# Shaping a minibinder against TerB

The target is the tellurite resistance protein TerB from Poseidonocella: MGYERGAVPVGSLKALPQGEARLIRTLRMWCAGPDHQAEVWAEMCERLGGVRARQGLKQFEALVGLMIEHGRRPMMRHGVACDCVGADEAIFAHFVAAAASGDRDEAVLLASLLVRADLALHAVSSAELVGLMVMGEGGRTEAPDCAAPQAPHGATLH

The starting binder is a 65-residue miniprotein: MENISIEKREEIFIKVFRRLNKIAKRLAKESGFHPDEWTDYYQEILENIIEYISDSFLRYLIKKD

In silico complex, binder last:
Amino acid sequence: MGYERGAVPVGSLKALPQGEARLIRTLRMWCAGPDHQAEVWAEMCERLGGVRARQGLKQFEALVGLMIEHGRRPMMRHGVACDCVGADEAIFAHFVAAAASGDRDEAVLLASLLVRADLALHAVSSAELVGLMVMGEGGRTEAPDCAAPQAPHGATLH
Amino acid sequence: MENISIEKREEIFIKVFRRLNKIAKRLAKESGFHPDEWTDYYQEILENIIEYISDSFLRYLIKKD
């Protein structure tokens, strides 16, 4: 069966942009069960606040559900603690990144690799919001006027 | 309305394949991916789904600017 090729390691989470790496970790955790889903919720609440976290998680859940129920093949994932990026995870992350950046044509092409073609536009619409809520935003709300260097998310404090 | 000629389907397929290869190479460069294996996976996926891509979706791709 060719589904294991979707798990072929193609790179490292540490080499990805922080937003794409977060998206892949979020996908892994979401699919790993209720305890990890609670961790996703807690991280989103801490980063976004409760209202935006609910909105983002709702959209993320809808997108993942679409991929599972109407995907062309089972989407392969690496484990929650793994540093490797699988081929399917890379396609998913780039798909969401393209949608969030407004490159709709690229997003539609990538979506067509993941879901049935007649659902690709719907998947892109969901991914636009997921990308904004899960991948983006950064921690600039805490220090709008300071010019100090800020590492993405990991260095930002409440 | 789903009468796309074989020649037109092949033309769209080549365009989609070329764009996906460019994306795969860009991602490999940005992320340190292995470009040959990565590009081969994209090609395998596209070849496997070409029979199931509807004419409606292909017409949508044709209408894009």

The site on TerB is largely helical, with some strands and loops. It mixes nonpolar residues such as Val10, Ile91, Leu109 and Leu113 with charged ones such as Arg5, Glu20, Arg73 and Asp88.

All structures and binding outcomes here are computed predictions, not measurements. Each round makes replacements in the baseline, the best binder so far.

## Round 1: Positions 20, 30 and 60

With p.Leu20Ile and p.Glu30Asn in the binder's first helix and p.Tyr60Phe in its third, predicted binding is reduced. These move a side-chain branch, remove a charge and remove a hydroxyl, respectively. Neither design can be placed reliably on TerB, so contacts offer no explanation. The starting sequence remains the baseline.

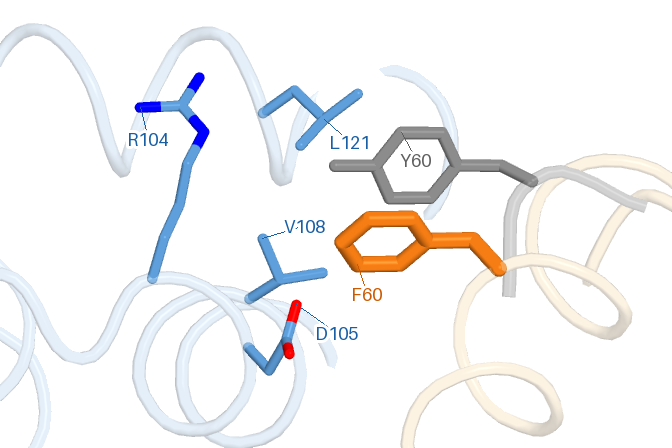
The binder's p.Tyr60Phe (old side chain gray, new orange) is shown with target Arg104, Asp105, Val108 and Leu121 (blue). These views use one predicted model apiece and draw its polar contacts as dashes; only those that persist from model to model count as bonds in the text.

## Round 2: Position 38

The replacement p.Trp38Ile, in the second helix, greatly improves predicted binding and is kept. The binder now has a credible placement, with its Ile38 against TerB's Ala87. Tryptophan's bulky rings may have prevented this helix from settling onto the surface, whereas a smaller hydrophobic side chain fits.

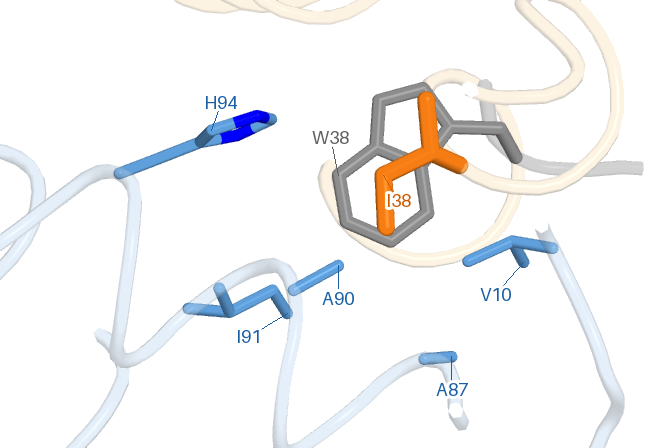
Binder replacement p.Trp38Ile is shown with target Val10, Ala87, Ala90, Ile91 and His94.

## Round 3: Positions 33 and 41

Combining p.Phe33Tyr, in the loop after the first helix, with p.Tyr41His in the second weakens predicted binding, so the baseline stands. The binder's Tyr33 gains a hydrogen bond to target Glu20 but loses target Gly11 and His94. Its His41 preserves hydrogen bonds to TerB's Arg73 and Asp88 while packing less extensively. Either loss of packing could contribute.

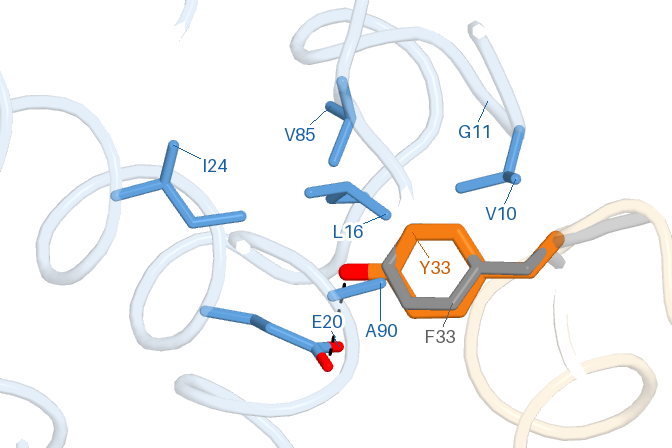
Binder replacement p.Phe33Tyr appears with target Val10, Gly11, Leu16, Glu20, Val85 and Ala90.

## Round 4: Position 49

On its own, p.Ile49Asn in the second helix is predicted to be damaging and is dropped. Isoleucine rests against TerB's Arg72 and Leu113, while polar asparagine retains only the arginine. Losing the hydrophobic contact plausibly outweighs new packing elsewhere, including binder Phe57 against target Ala120.

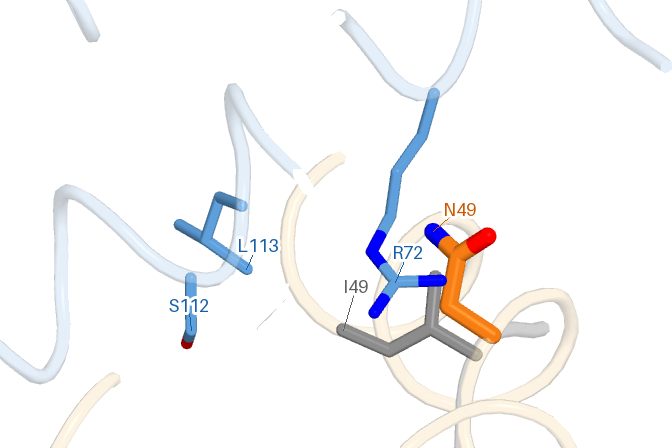
Target Arg72, Ser112 and Leu113 are drawn around p.Ile49Asn.

## Round 5: Position 45

One helical turn earlier, p.Ile45Thr reduces predicted binding and is set aside. Both side chains touch TerB's Leu113, though threonine offers it less nonpolar surface. Binder Ile38 also leaves target Ala87, suggesting that in this background the helix sits differently.

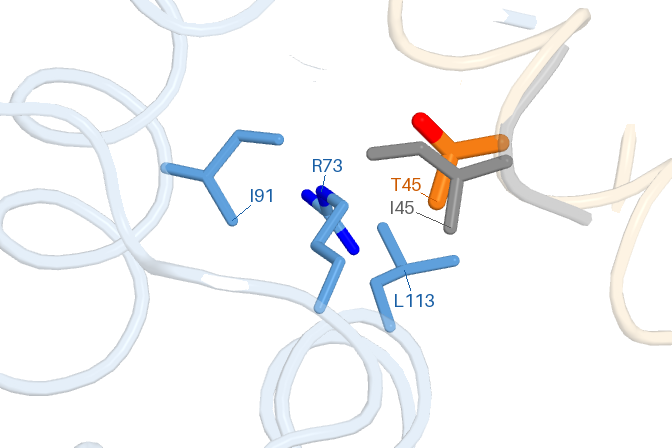
Target Arg73, Ile91 and Leu113 are drawn around p.Ile45Thr.

## Round 6: Position 48

The design with p.Asn48Asp, also in the second helix, is predicted to bind more weakly and is discarded. Asparagine only grazes TerB's Arg73. A negative charge might seem suited to that neighbor, but the aspartate finds no lasting partner, and binder Ile38 again loses target Ala87.

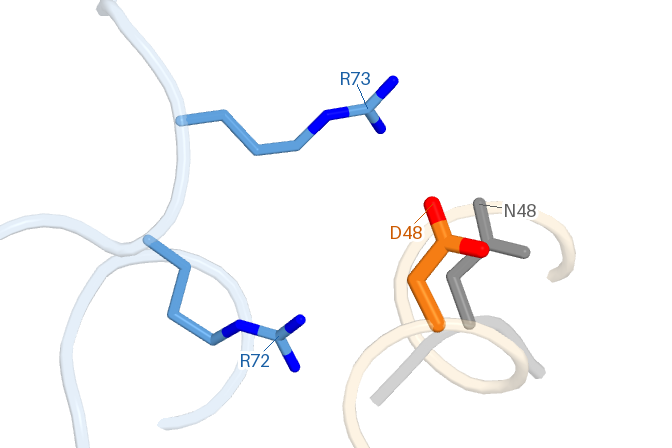
Binder replacement p.Asn48Asp appears with target Arg72 and Arg73.

## Round 7: Positions 19 and 31

Together, p.Arg19Trp and p.Ser31Arg in the first helix strengthen predicted binding, and both join the baseline. The binder's Trp19 keeps the contact with target Leu109 and extends to target Asp105. At binder position 31, serine's hydrogen bond to TerB's Glu20 becomes a salt bridge, and the long arginine also lies against TerB's Leu16 and Pro17.

Either replacement could supply the gain. The contact between binder Ile38 and target Ala87 disappears here too, so it seems dispensable.

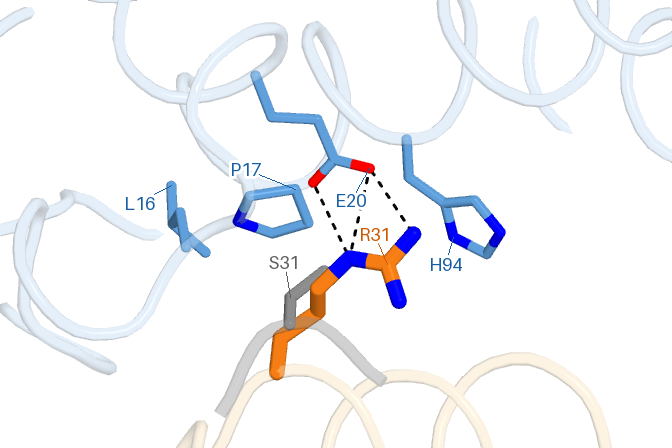
Binder replacement p.Ser31Arg is shown with target Leu16, Pro17, Glu20 and His94.

## Round 8: Positions 41, 42, 45 and 48

The second helix takes p.Tyr41His, p.Tyr42Leu, p.Ile45Thr and p.Asn48Asp at once, and predicted binding is improved. All four are carried forward.

The binder's His41 maintains hydrogen bonds to target Arg73 and Asp88. Its Leu42 holds target Ile91 but gives up target Leu110 and Leu113, while its Thr45 still meets that last leucine. Binder Asp48 now forms a salt bridge with TerB's Arg5, and binder Leu61 gains TerB's Val108.

Three of these replacements appeared earlier in designs with weaker predicted binding. Perhaps shrinking two tyrosines reseats the helix so that the aspartate can find a partner, though no single replacement can be credited.

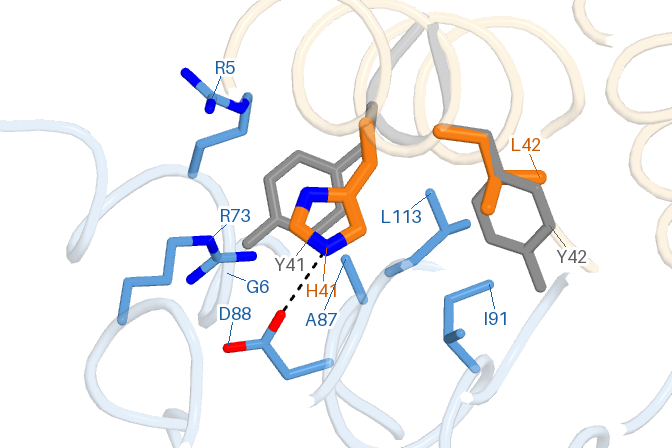
Binder replacements p.Tyr41His and p.Tyr42Leu appear with target Arg5, Arg73, Ala87, Asp88, Ile91 and Leu113.

## Round 9: Positions 33, 49 and 53

With p.Phe33Tyr, p.Ile49Asn and p.Ile53Met, the binder is predicted to bind more tightly and becomes the baseline. In the loop after its second helix, Met53 packs against target Ser112, where isoleucine only brushed target Arg72. Binder Tyr52 now lies against that arginine.

These gains may offset several losses: binder Asn49 makes only glancing contacts, binder Tyr33 loses target Gly11, and binder His41 loses its hydrogen bond to target Arg73. Methionine's reach is an appealing explanation, but it is never tested alone.

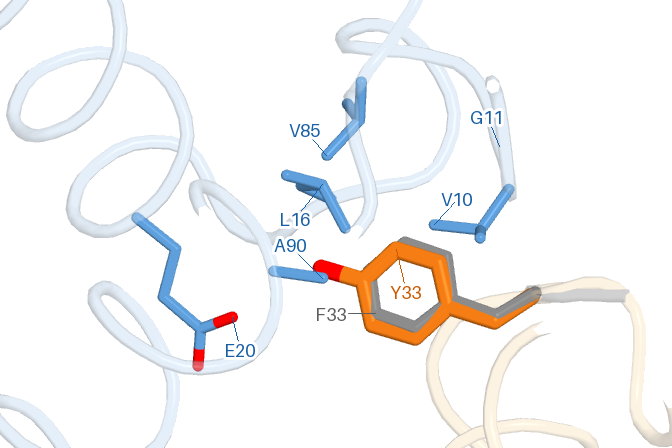
Target Val10, Gly11, Leu16, Glu20, Val85 and Ala90 are drawn around p.Phe33Tyr.

## Round 10: Position 46

In the second helix, p.Leu46Phe is predicted to be advantageous and is kept. Both residues contact TerB's Leu113, but the larger ring may fill the space better. Binder Asn49 also gains a hydrogen bond to the backbone of target Ser112. Meanwhile, binder Leu20 and Ile38 lose target Leu113 and Ile91, respectively, suggesting a wider adjustment.

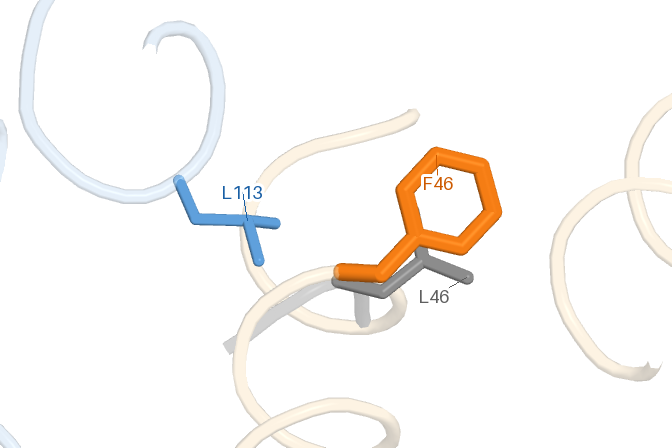
Binder replacement p.Leu46Phe is shown beside target Leu113.

## Round 11: Positions 44 and 60

Pairing p.Glu44Pro with p.Tyr60Phe gives weaker predicted binding, and neither is kept. Proline removes a salt bridge to TerB's Arg5 and, lacking a backbone amide hydrogen, may disturb the middle of the second helix. Binder Phe60 preserves tyrosine's contacts with target Val108 and Leu121. Proline is the likelier cause, although the missing hydroxyl could also matter.

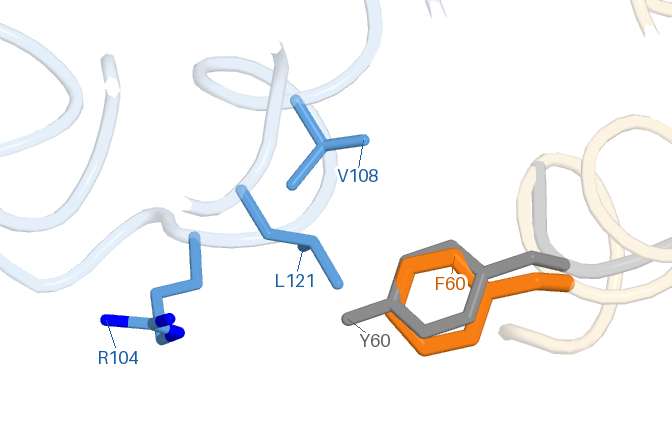
Binder replacement p.Tyr60Phe appears with target Arg104, Val108 and Leu121.

## Round 12: Position 27

After p.Leu27Met in the first helix, predicted binding is essentially unchanged, and the baseline stays. Methionine retains TerB's His94 and adds its Ala90, while binder Trp19 and Met53 lose target Glu106 and Ser112, respectively. Either hydrophobic side chain seems to serve here.

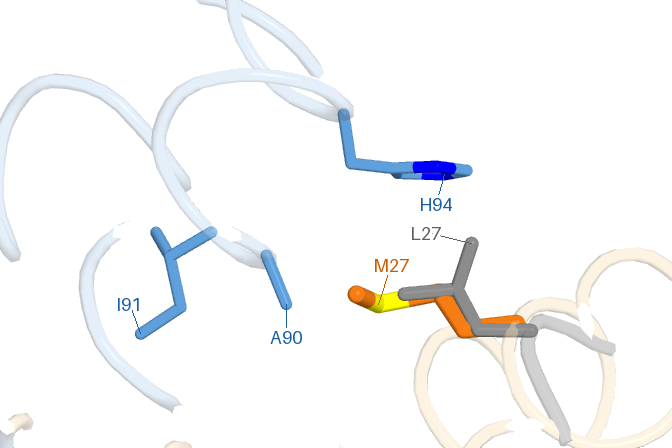
Target Ala90, Ile91 and His94 are drawn around p.Leu27Met.

## Round 13: Positions 33, 52, 57 and 61

The combination of p.Tyr33Leu, p.Tyr52Leu, p.Phe57Tyr and p.Leu61Tyr sharply reduces predicted binding and is rejected. Binder Tyr33 spans TerB's Val10, Gly11, Leu16, Val85 and Ala90, whereas leucine reaches only the first of these. Binder Leu52 scarcely meets target Arg72, which the tyrosine lay against.

In the binder's third helix, Tyr57 gains a hydrogen bond to target Ser112 but loses target Val108 and Ala120, and Tyr61 loses that valine too. Thinner packing across several patches probably explains the large drop, though their shares cannot be separated.

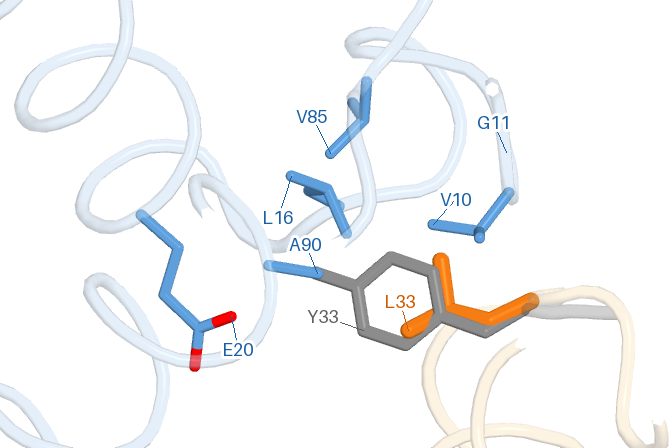
Binder replacement p.Tyr33Leu is shown with target Val10, Gly11, Leu16, Glu20, Val85 and Ala90.

## Round 14: Position 47

The charge reversal p.Glu47Lys in the second helix is predicted to be tolerated, but is not adopted. Neither side chain makes lasting contact with TerB. Binder Glu44 loses its salt bridge to target Arg5 as binder Thr45 gains a hydrogen bond to it, possibly an even trade.

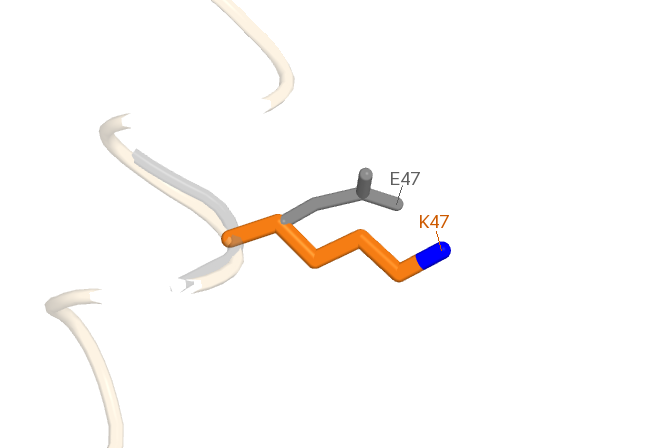
Binder replacement p.Glu47Lys is shown with no target residue near enough to draw.

## Round 15: Positions 35 and 51

Introducing p.Pro35Leu and p.Glu51Pro leaves predicted binding about the same, so the baseline holds. Neither position engages TerB before or after, although binder Met53 loses target Ser112. Both lie near ends of the second helix, where moving a proline in or out may matter less.

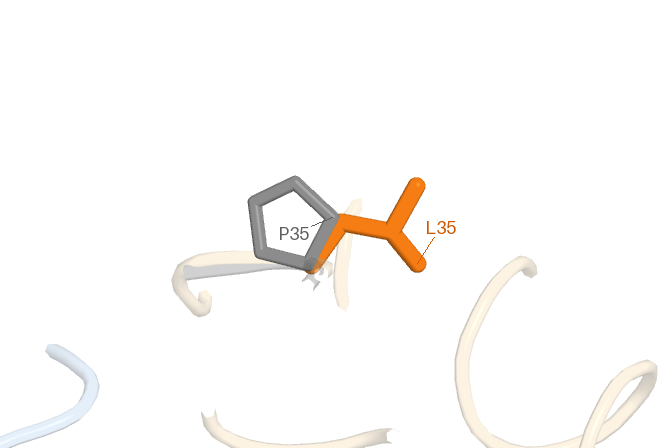
Binder replacement p.Pro35Leu appears with no target residue in drawing range.

## Round 16: Position 37

Early in the second helix, p.Glu37Leu is predicted to be roughly neutral and is not retained. Both side chains lean on TerB's Val8. Glutamate's carbon stem may already supply what this contact needs.

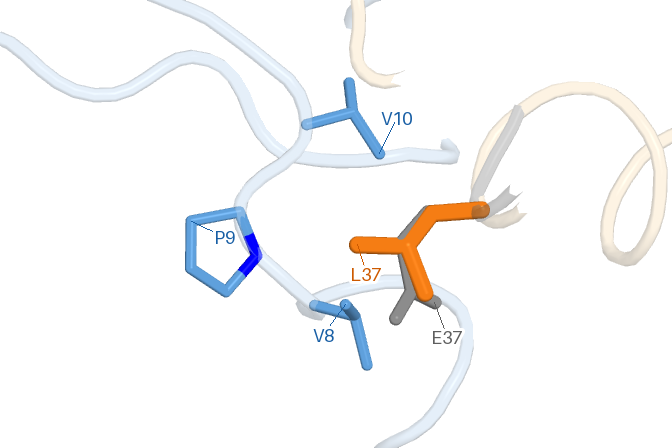
Target Val8, Pro9 and Val10 are drawn around p.Glu37Leu.

## Round 17: Position 20

With p.Leu20Ala in the first helix, predicted binding is far weaker, and leucine stays. Alanine is too short to keep the contact with TerB's Leu109. Neighboring binder Trp19 shifts from target Asp105 and Glu106 to target Leu110 and Leu113, as though filling a hole. Leucine may therefore both touch the target and hold its neighbors in place.

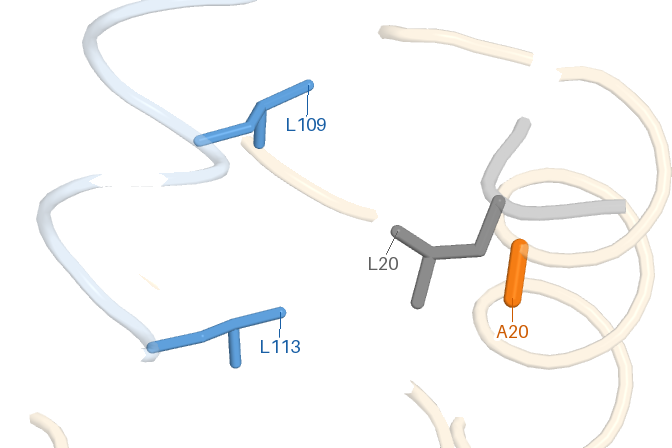
Binder replacement p.Leu20Ala appears with target Leu109 and Leu113.

## Round 18: Position 26

Further along that helix, p.Arg26Tyr leaves predicted binding about level, and the baseline keeps arginine. A salt bridge with TerB's Glu106 gives way to ring packing against its His94. These different interactions appear to be of similar value.

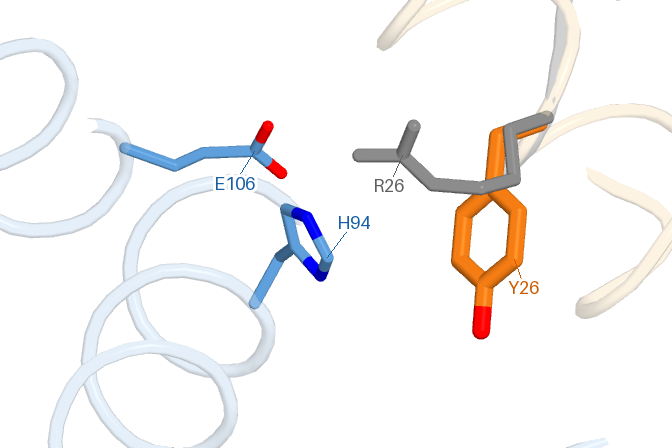
Binder replacement p.Arg26Tyr is shown with target His94 and Glu106.

## Round 19: Positions 20 and 23

The first-helix pair p.Leu20Ile and p.Ile23Val is predicted to be damaging and is dropped. Binder position 20 still touches target Leu109, and position 23 still touches target Glu106, so the contacts do not explain the result. Altered branching and a shorter side chain might loosen the fit.

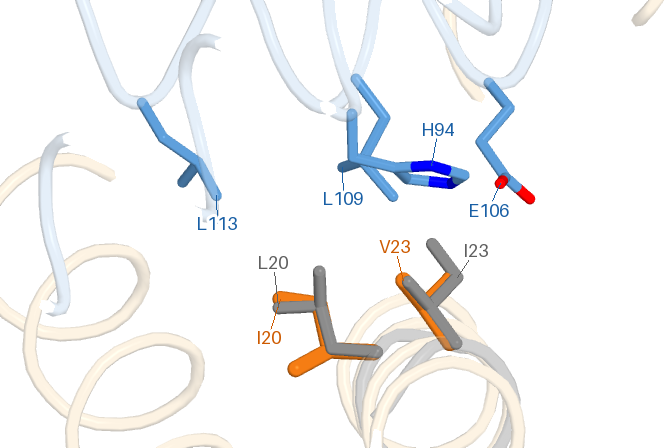
Target His94, Glu106, Leu109 and Leu113 are drawn around p.Leu20Ile and p.Ile23Val.

## The resulting design

The best design overall comes from round 10, with far stronger predicted binding than the start and a confidently modelled interface.

Its sequence is: MENISIEKREEIFIKVFRWLNKIAKRLAKERGYHPDEITDHLQETFEDNIEYMSDSFLRYLIKKD

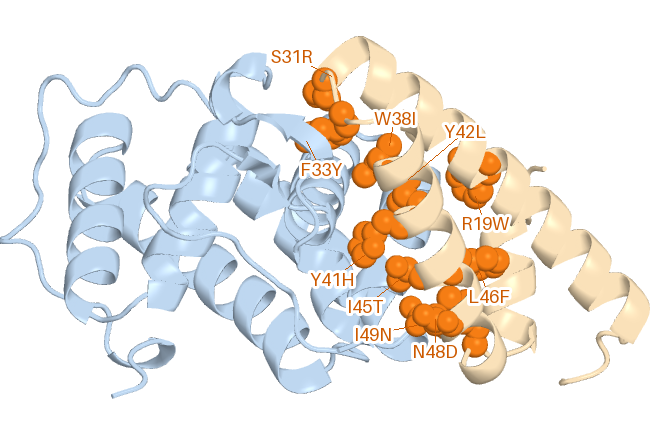
The final complex shows TerB in pale blue and the binder in pale orange, with side chains that differ from the start as orange spheres.

## What TerB wants from a binder

The predictions favor broad hydrophobic coverage. On the binder, Trp19 and Leu20 cover target Leu109, Phe46 meets target Leu113, and Leu42 meets target Ile91. The binder's Met53, Phe57, Tyr60 and Leu61 extend that coverage around target Val108, Ser112 and Leu121, while an aromatic ring at binder position 33 spans the patch around target Val10. Single replacements give the clearest support for leucine at binder position 20, phenylalanine at 46, and isoleucine over tryptophan at 38, even though that isoleucine ends without a steady target contact.

Around this packing, the favored design has matched polar partners: binder Arg31 with target Glu20, binder His41 with target Arg73 and Asp88, binder Glu44 with target Arg5, and binder Asn49 with the backbone of target Ser112. Binder positions 26, 27, 35, 37, 47 and 51 tolerate the alternatives tried.

The predictions argue against a very small side chain at binder position 20 or a very bulky one at 38 and, less certainly, against proline at 44 or losing the rings at 33 and 52. They also discourage introducing the binder's Thr45, Asp48 or Asn49 in isolation: each weakens predicted binding alone and is favored only as part of a group of replacements.